# Nanobody variants against plastid ATP synthase epsilon chain

The target was the plastid ATP synthase epsilon chain of Prototheca wickerhamii.

Target sequence: MILKILIMIPDGIFWNNKAEEIILPTNTGQIGILKNHAPLITALDIGVILIRTDKKWVPFIIMGGFALIKQNKITILVNGAESAGTLKLVQSEAAFQEATNKLENAKSKKQYVDALFLFKCAKARYQAAKQLVS

Starting nanobody, numbered sequentially along the chain: QLQLVETGGGLVKPGGSLRLSCVVSGFTDGVLAMAWVRQAPGKELEWVSSINLAHGLRYYEDSVKGRFTISTDNAKNTLYLQMSSLKPEDTAVYYCARQRFVSREIDYWGQGTQVTVSS

Modelled complex:
């Protein structure tokens, strides 16, 4: 019951390890990958990747990209990634509230697009922080 | 500017039904939640129902649960309130409104549409 997971960012390898399961944030929703999953290429949204190792879910925040699934190997190519281990729940909630407010106050398409990116990042960080304390 | 126009009000007998519509126009890109609120004669504004536009989760004031249904048609930028089993106490001006996601404050609303429930 072993997946090989490689997460790459522009700076190189972000995470490379074995896992039992992974949940990916696709543009159409979350998708779960277990061993012997059929080949798949999918776009990834800004969001939380959940990786199960040693029966424990570990969250990572990603800044969009692609996943390639083949022969129990999952290659994740993303524009950026963050570990969730240093996130503080209260601070992450406050940042999410501020990002939400900025999105709601956007007055132009440019302001909306910029605020939407920051909102998705702040939402992902808040969700990851909640995962760590649950 | 965000603009909200309500229609569909009218006079109806107790037990009857109405569907309210709210057309949302202007700059809508930042709208995360919408609500229906109402004001009976001589009374304060009362929250009726809300919908989270990202997930479609719907919330109702206790007195309208099971009788009212909030919904959207995103292709037409329209919010609906289907009202059934109407009671005289439902008589009010009904407003469609934008609800702030975190604070839940209502910061834009339309002109309202009158609903009158009487024998």

All structures and changes in binding described here were predicted, not measured.

## CDR1, CDR2 and the base of CDR3

Predicted affinity following F27→E/R98→K turned out much lower. In the starting design, the first parent, F27 of CDR1 lay against target residues A106, K107, S108 and K109, while R98 of CDR3 hydrogen-bonded to the backbone of target E104. The mutant had no reliable pose. Glutamate might have seemed suited to the nearby lysines, and K98 kept a positive charge, so charge matching alone was apparently insufficient.

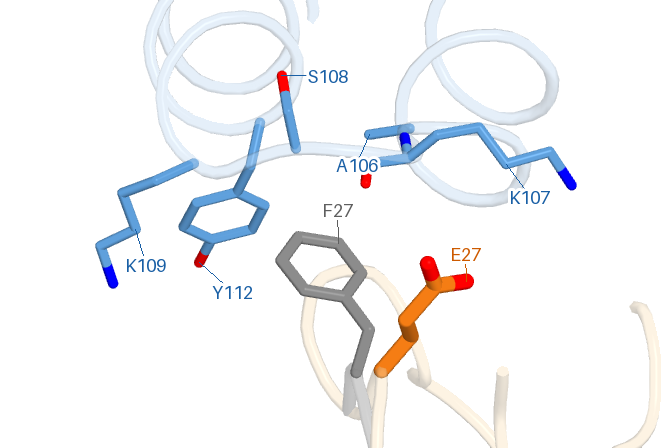
F27→E is overlaid on the parent's pose near target A106 to K109 and Y112, with the old side chain gray, the new one orange and target residues blue. The close-ups each come from a single predicted structure, whose polar contacts are dashed; only those that persist from model to model count as bonds in the text.

The computed outcome of A54→D was a strongly destabilized complex. Binder A54, in CDR2, had no consistent contact with the target, and the mutant could not be placed with confidence. The contacts did not explain the loss.

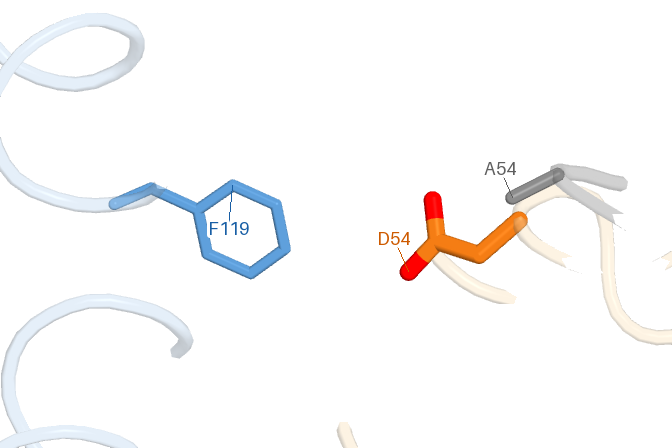
A54→D is shown on the parent's pose with target F119.

Given L32→H/R98→Y, the binder was expected to bind far worse. Its L32 had rested on target L103 and E104, and its R98 had bonded to the E104 backbone. No dependable pose emerged. Histidine may have been too polar for the leucine's site, or tyrosine unable to reproduce the arginine's bond, but the two effects could not be separated.

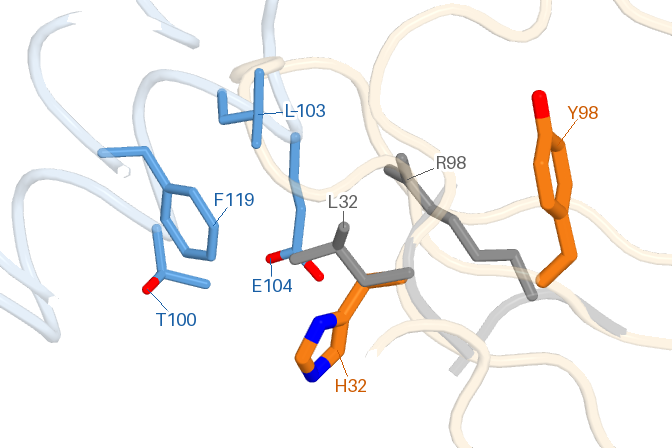
L32→H/R98→Y is superimposed on the parent's pose beside target T100, L103, E104 and F119.

## Around target Y112

Modelled affinity after D29→N was higher, and this mutant became the parent. Binder D29 had formed a salt bridge with target K109 and leaned against Y112. Asparagine kept the Y112 contact without the salt bridge, and binder Q1 gained a contact with target K107. The ion pair was therefore dispensable, perhaps because a neutral amide is easier to draw out of water beside an aromatic ring than a carboxylate of similar size.

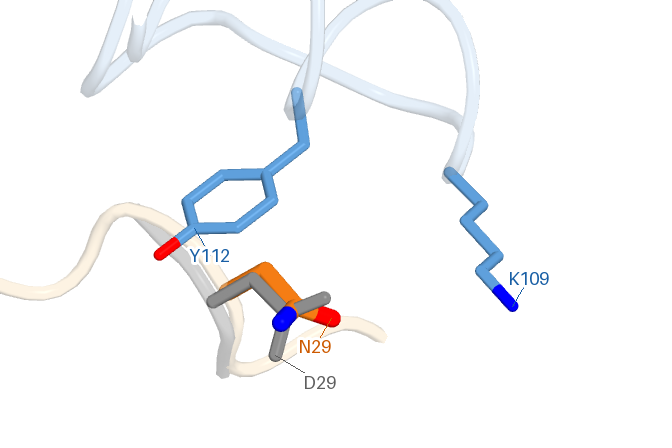
D29→N is shown with target K109 and Y112.

N29→S was predicted to destabilize the complex severely. The parent's N29 had packed against target Y112, whereas the serine mutant found no convincing placement. Serine is also neutral and polar, but shorter, which suggested that position 29 needed enough reach to meet the ring.

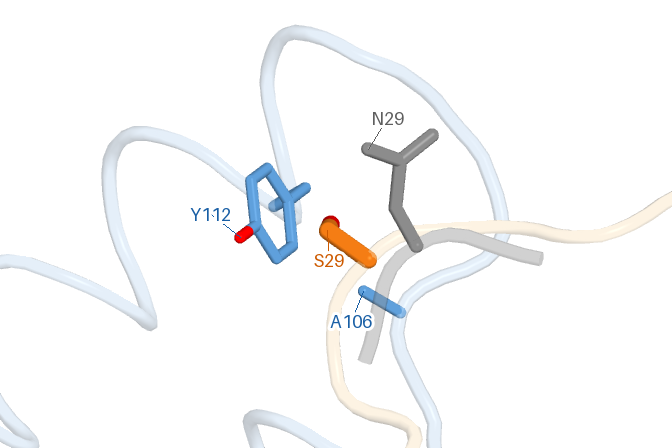
N29→S is laid onto the parent's pose near target A106 and Y112.

With F27→V/Y108→N, the binder was expected to hold the target much more weakly. In this parent, F27 covered target A106 to K109 and also Y112, while the binder's own Y108 made no lasting target contact. The mutant's pose was uncertain. Valine plausibly covered too little of the target loop, although an indirect effect of Y108→N on CDR3 could not be excluded.

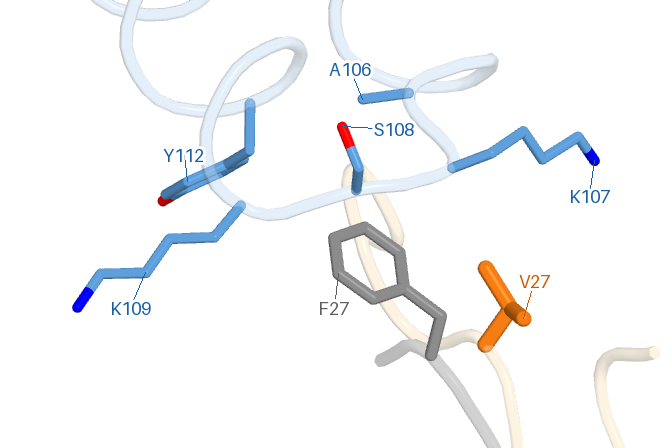
F27→V is overlaid on the parent's pose beside target A106 to K109 and Y112.

Predicted affinity rose following N29→Y/A54→D, and both replacements were carried forward. Binder Y29 lay against target K109 as well as Y112, and D54 formed a salt bridge with target K123 where alanine had made no regular contact. Binder L32 also gained target F119, and binder F101 gained target F96. In exchange, Q1 left target K107, and F27 left target K109 and Y112.

A tyrosine ring can pack against both a lysine's hydrocarbon stem and another ring, which suited this site. Since A54→D alone had fared very badly in the starting design, its effect seemed to depend on position 29. Y29 may have seated the binder so that D54 could reach its partner, but the tyrosine was never tried alone.

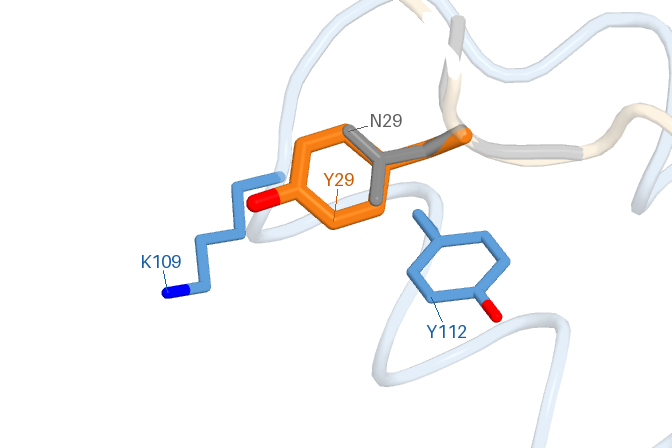
N29→Y is shown with target K109 and Y112.

## The E104 helix and the flanking contacts

The modelled outcome of R100→N was a much less stable complex. Binder R100 had lain along target E104, formed a salt bridge with it and hydrogen-bonded to target N105. The mutant gave no trustworthy pose. Asparagine can donate hydrogen bonds, but it probably lacked the length and charge to engage this face of the helix.

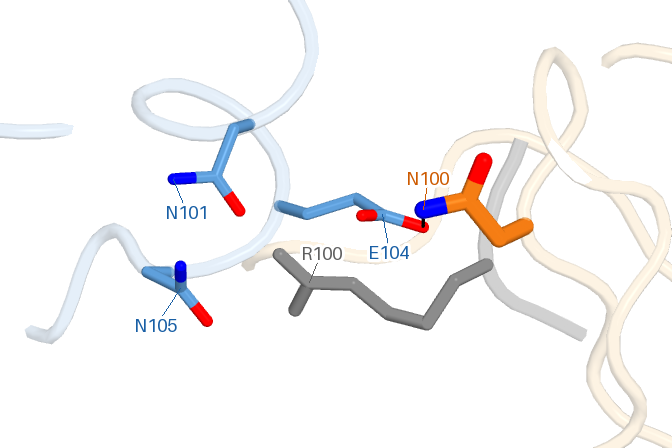
R100→N is shown with target N101, E104 and N105.

Given R100→S instead, the binder was again predicted to bind far worse, and its position on the target was unresolved. A small hydroxyl side chain could hardly replace the arginine's packing and ion pair at target E104 while also reaching N105. Polarity alone appeared insufficient here.

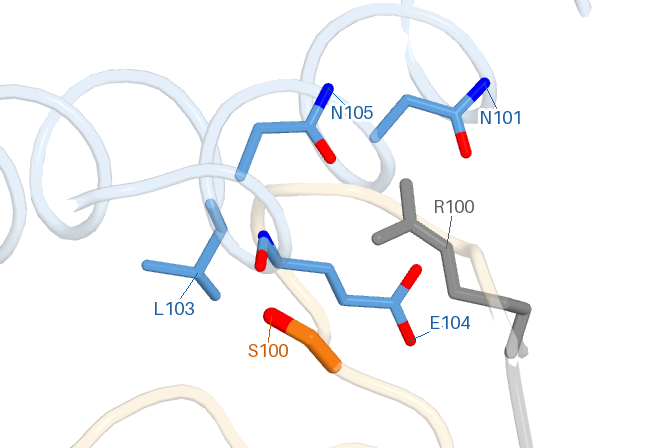
R100→S is placed on the parent's pose near target N101, L103, E104 and N105.

Computed affinity following Y29→F/D54→V turned out much lower. Binder F29 still packed against target K109 and Y112, as tyrosine had, but V54 only grazed target K123, and the salt bridge was gone. Losing that charge pair was the more visible explanation, though removal of the tyrosine hydroxyl may also have contributed.

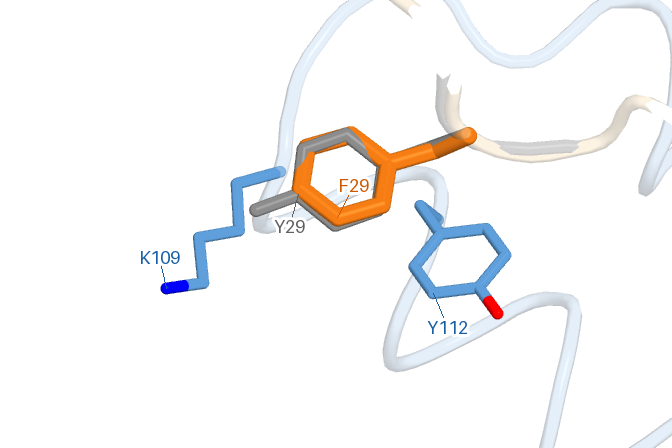
Y29→F is shown with target K109 and Y112.

Y29→R/R98→T greatly destabilized the predicted complex. The parent had used Y29 against target K109 and Y112, and R98 against the E104 backbone, while the mutant had no well-defined pose. Arginine at 29 may have been repelled by target K109, and threonine at 98 was probably too short for the backbone bond. Either could have accounted for the result.

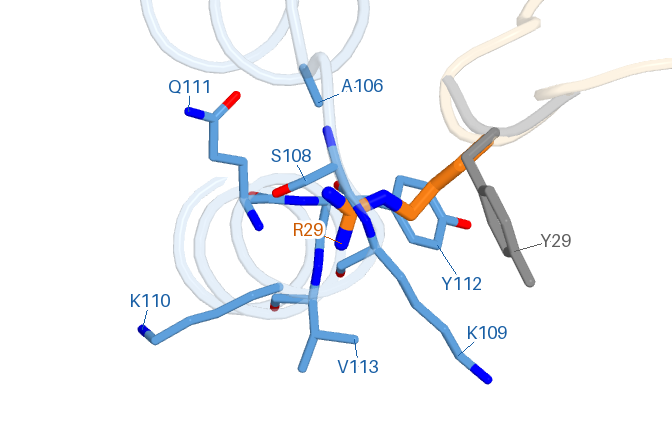
Y29→R is overlaid on the parent's pose among target A106 and S108 to V113.

With F101→V, the binder was expected to bind better, and this mutant became the parent. Binder V101 gave up the phenylalanine's contact with target F96 but kept the packing on T100 and the hydrogen bond from its own backbone to target E104. Elsewhere, binder D54 gained target F119, and binder V102 gained target N101. The smaller hydrophobic side chain may have let CDR3 settle closer to the helix.

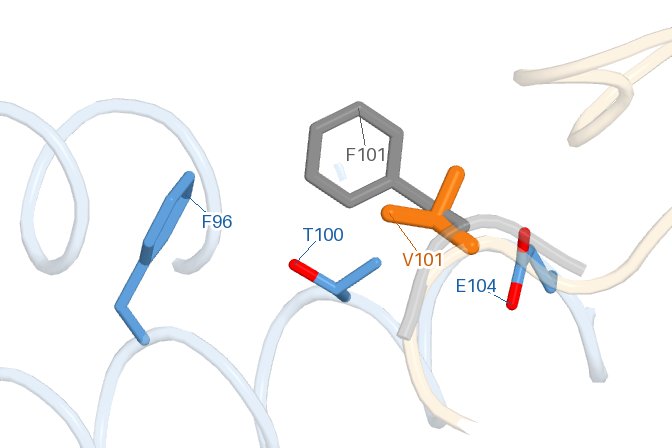
F101→V is shown with target F96, T100 and E104.

Predicted affinity fell steeply after F27→S/R98→S. Binder F27 had covered the target's A106 to S108 loop, R98 had bonded to the E104 backbone, and the mutant could not be positioned reliably. Serine offered neither the ring's surface nor the arginine's reach. Neither position was ever changed alone, so their shares of the loss remained unknown.

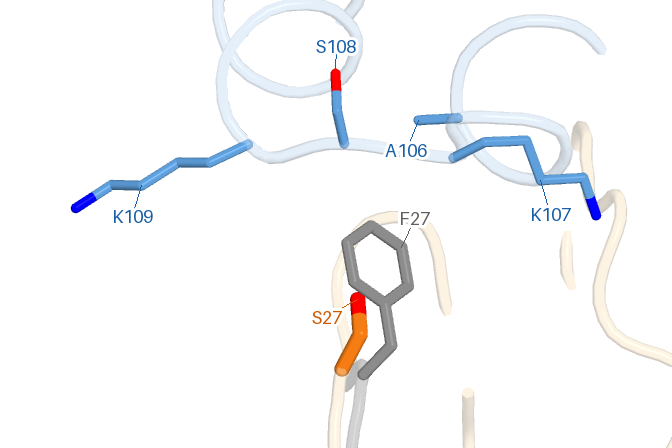
F27→S is superimposed on the parent's pose beside target A106 to K109.

The computed outcome of G30→L/R100→K was a far less stable complex, with no credible pose. Binder G30 had only brushed target L103, E104 and Y112, and leucine may have crowded that space. Lysine preserved the charge of binder R100 but not the flat guanidinium group suited to bonding with target E104 and N105 together. The pairing left open whether lysine alone would have been tolerated.

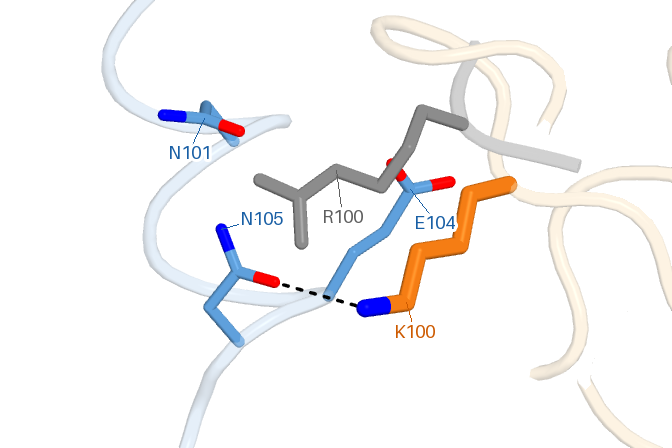
R100→K is shown with target N101, E104 and N105.

## The CDR2 loop

Given H55→D, the binder was predicted to bind about as well as before, and the parent kept H55. Neither side chain made a persistent target contact. Although next to binder D54, this position probably lay outside the working interface.

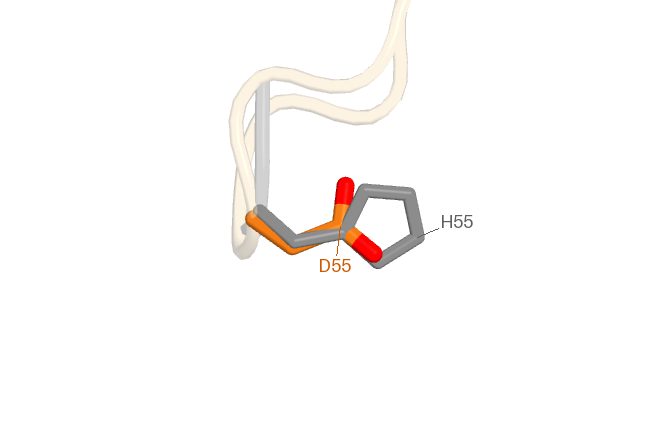
H55→D is shown with no target residue near enough to be drawn.

## The interface as a whole

The best design carried D29→Y/A54→D/F101→V relative to the start. Its predicted binding was far better than that of the starting nanobody, and its interface was modelled with moderate confidence.

Final sequence: QLQLVETGGGLVKPGGSLRLSCVVSGFTYGVLAMAWVRQAPGKELEWVSSINLDHGLRYYEDSVKGRFTISTDNAKNTLYLQMSSLKPEDTAVYYCARQRVVSREIDYWGQGTQVTVSS

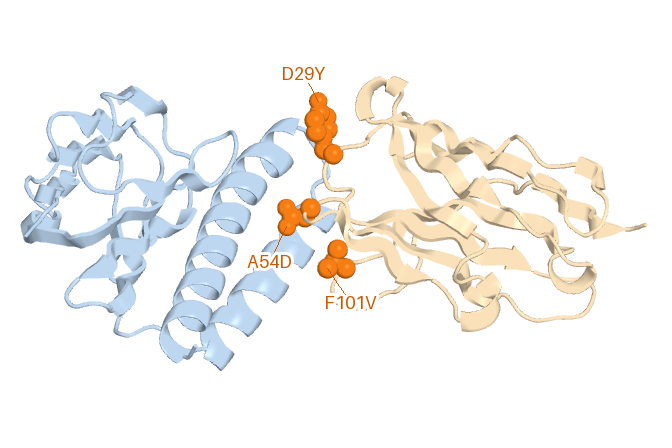
The final complex is shown with the target pale blue, the binder pale orange and the side chains that differ from the start as orange spheres.

The predictions favored a binder built around target E104. Binder R100 supplied a long, positive side chain for E104 and N105, R98 bonded to the E104 backbone, and the backbone of V101 added a hydrogen bond. Compact hydrophobic residues at binder positions 101 and 102 lay along target Q97, T100 and N101, with valine preferred to phenylalanine at 101.

In CDR1, the favored arrangement put aromatic F27 on the target's A106 to S108 loop, Y29 against K109 and Y112, and hydrophobic L32 against L103, E104 and F119. In CDR2, acidic D54 paired with target K123, but it was favored only in company with Y29.

The clearest things to avoid were short, neutral side chains at binder position 100, serine at 29, and aspartate at 54 while 29 was also aspartate. Mutants that replaced F27, G30, L32 or R98 were all predicted to bind far worse, which argued for keeping those residues, although each was changed only alongside another.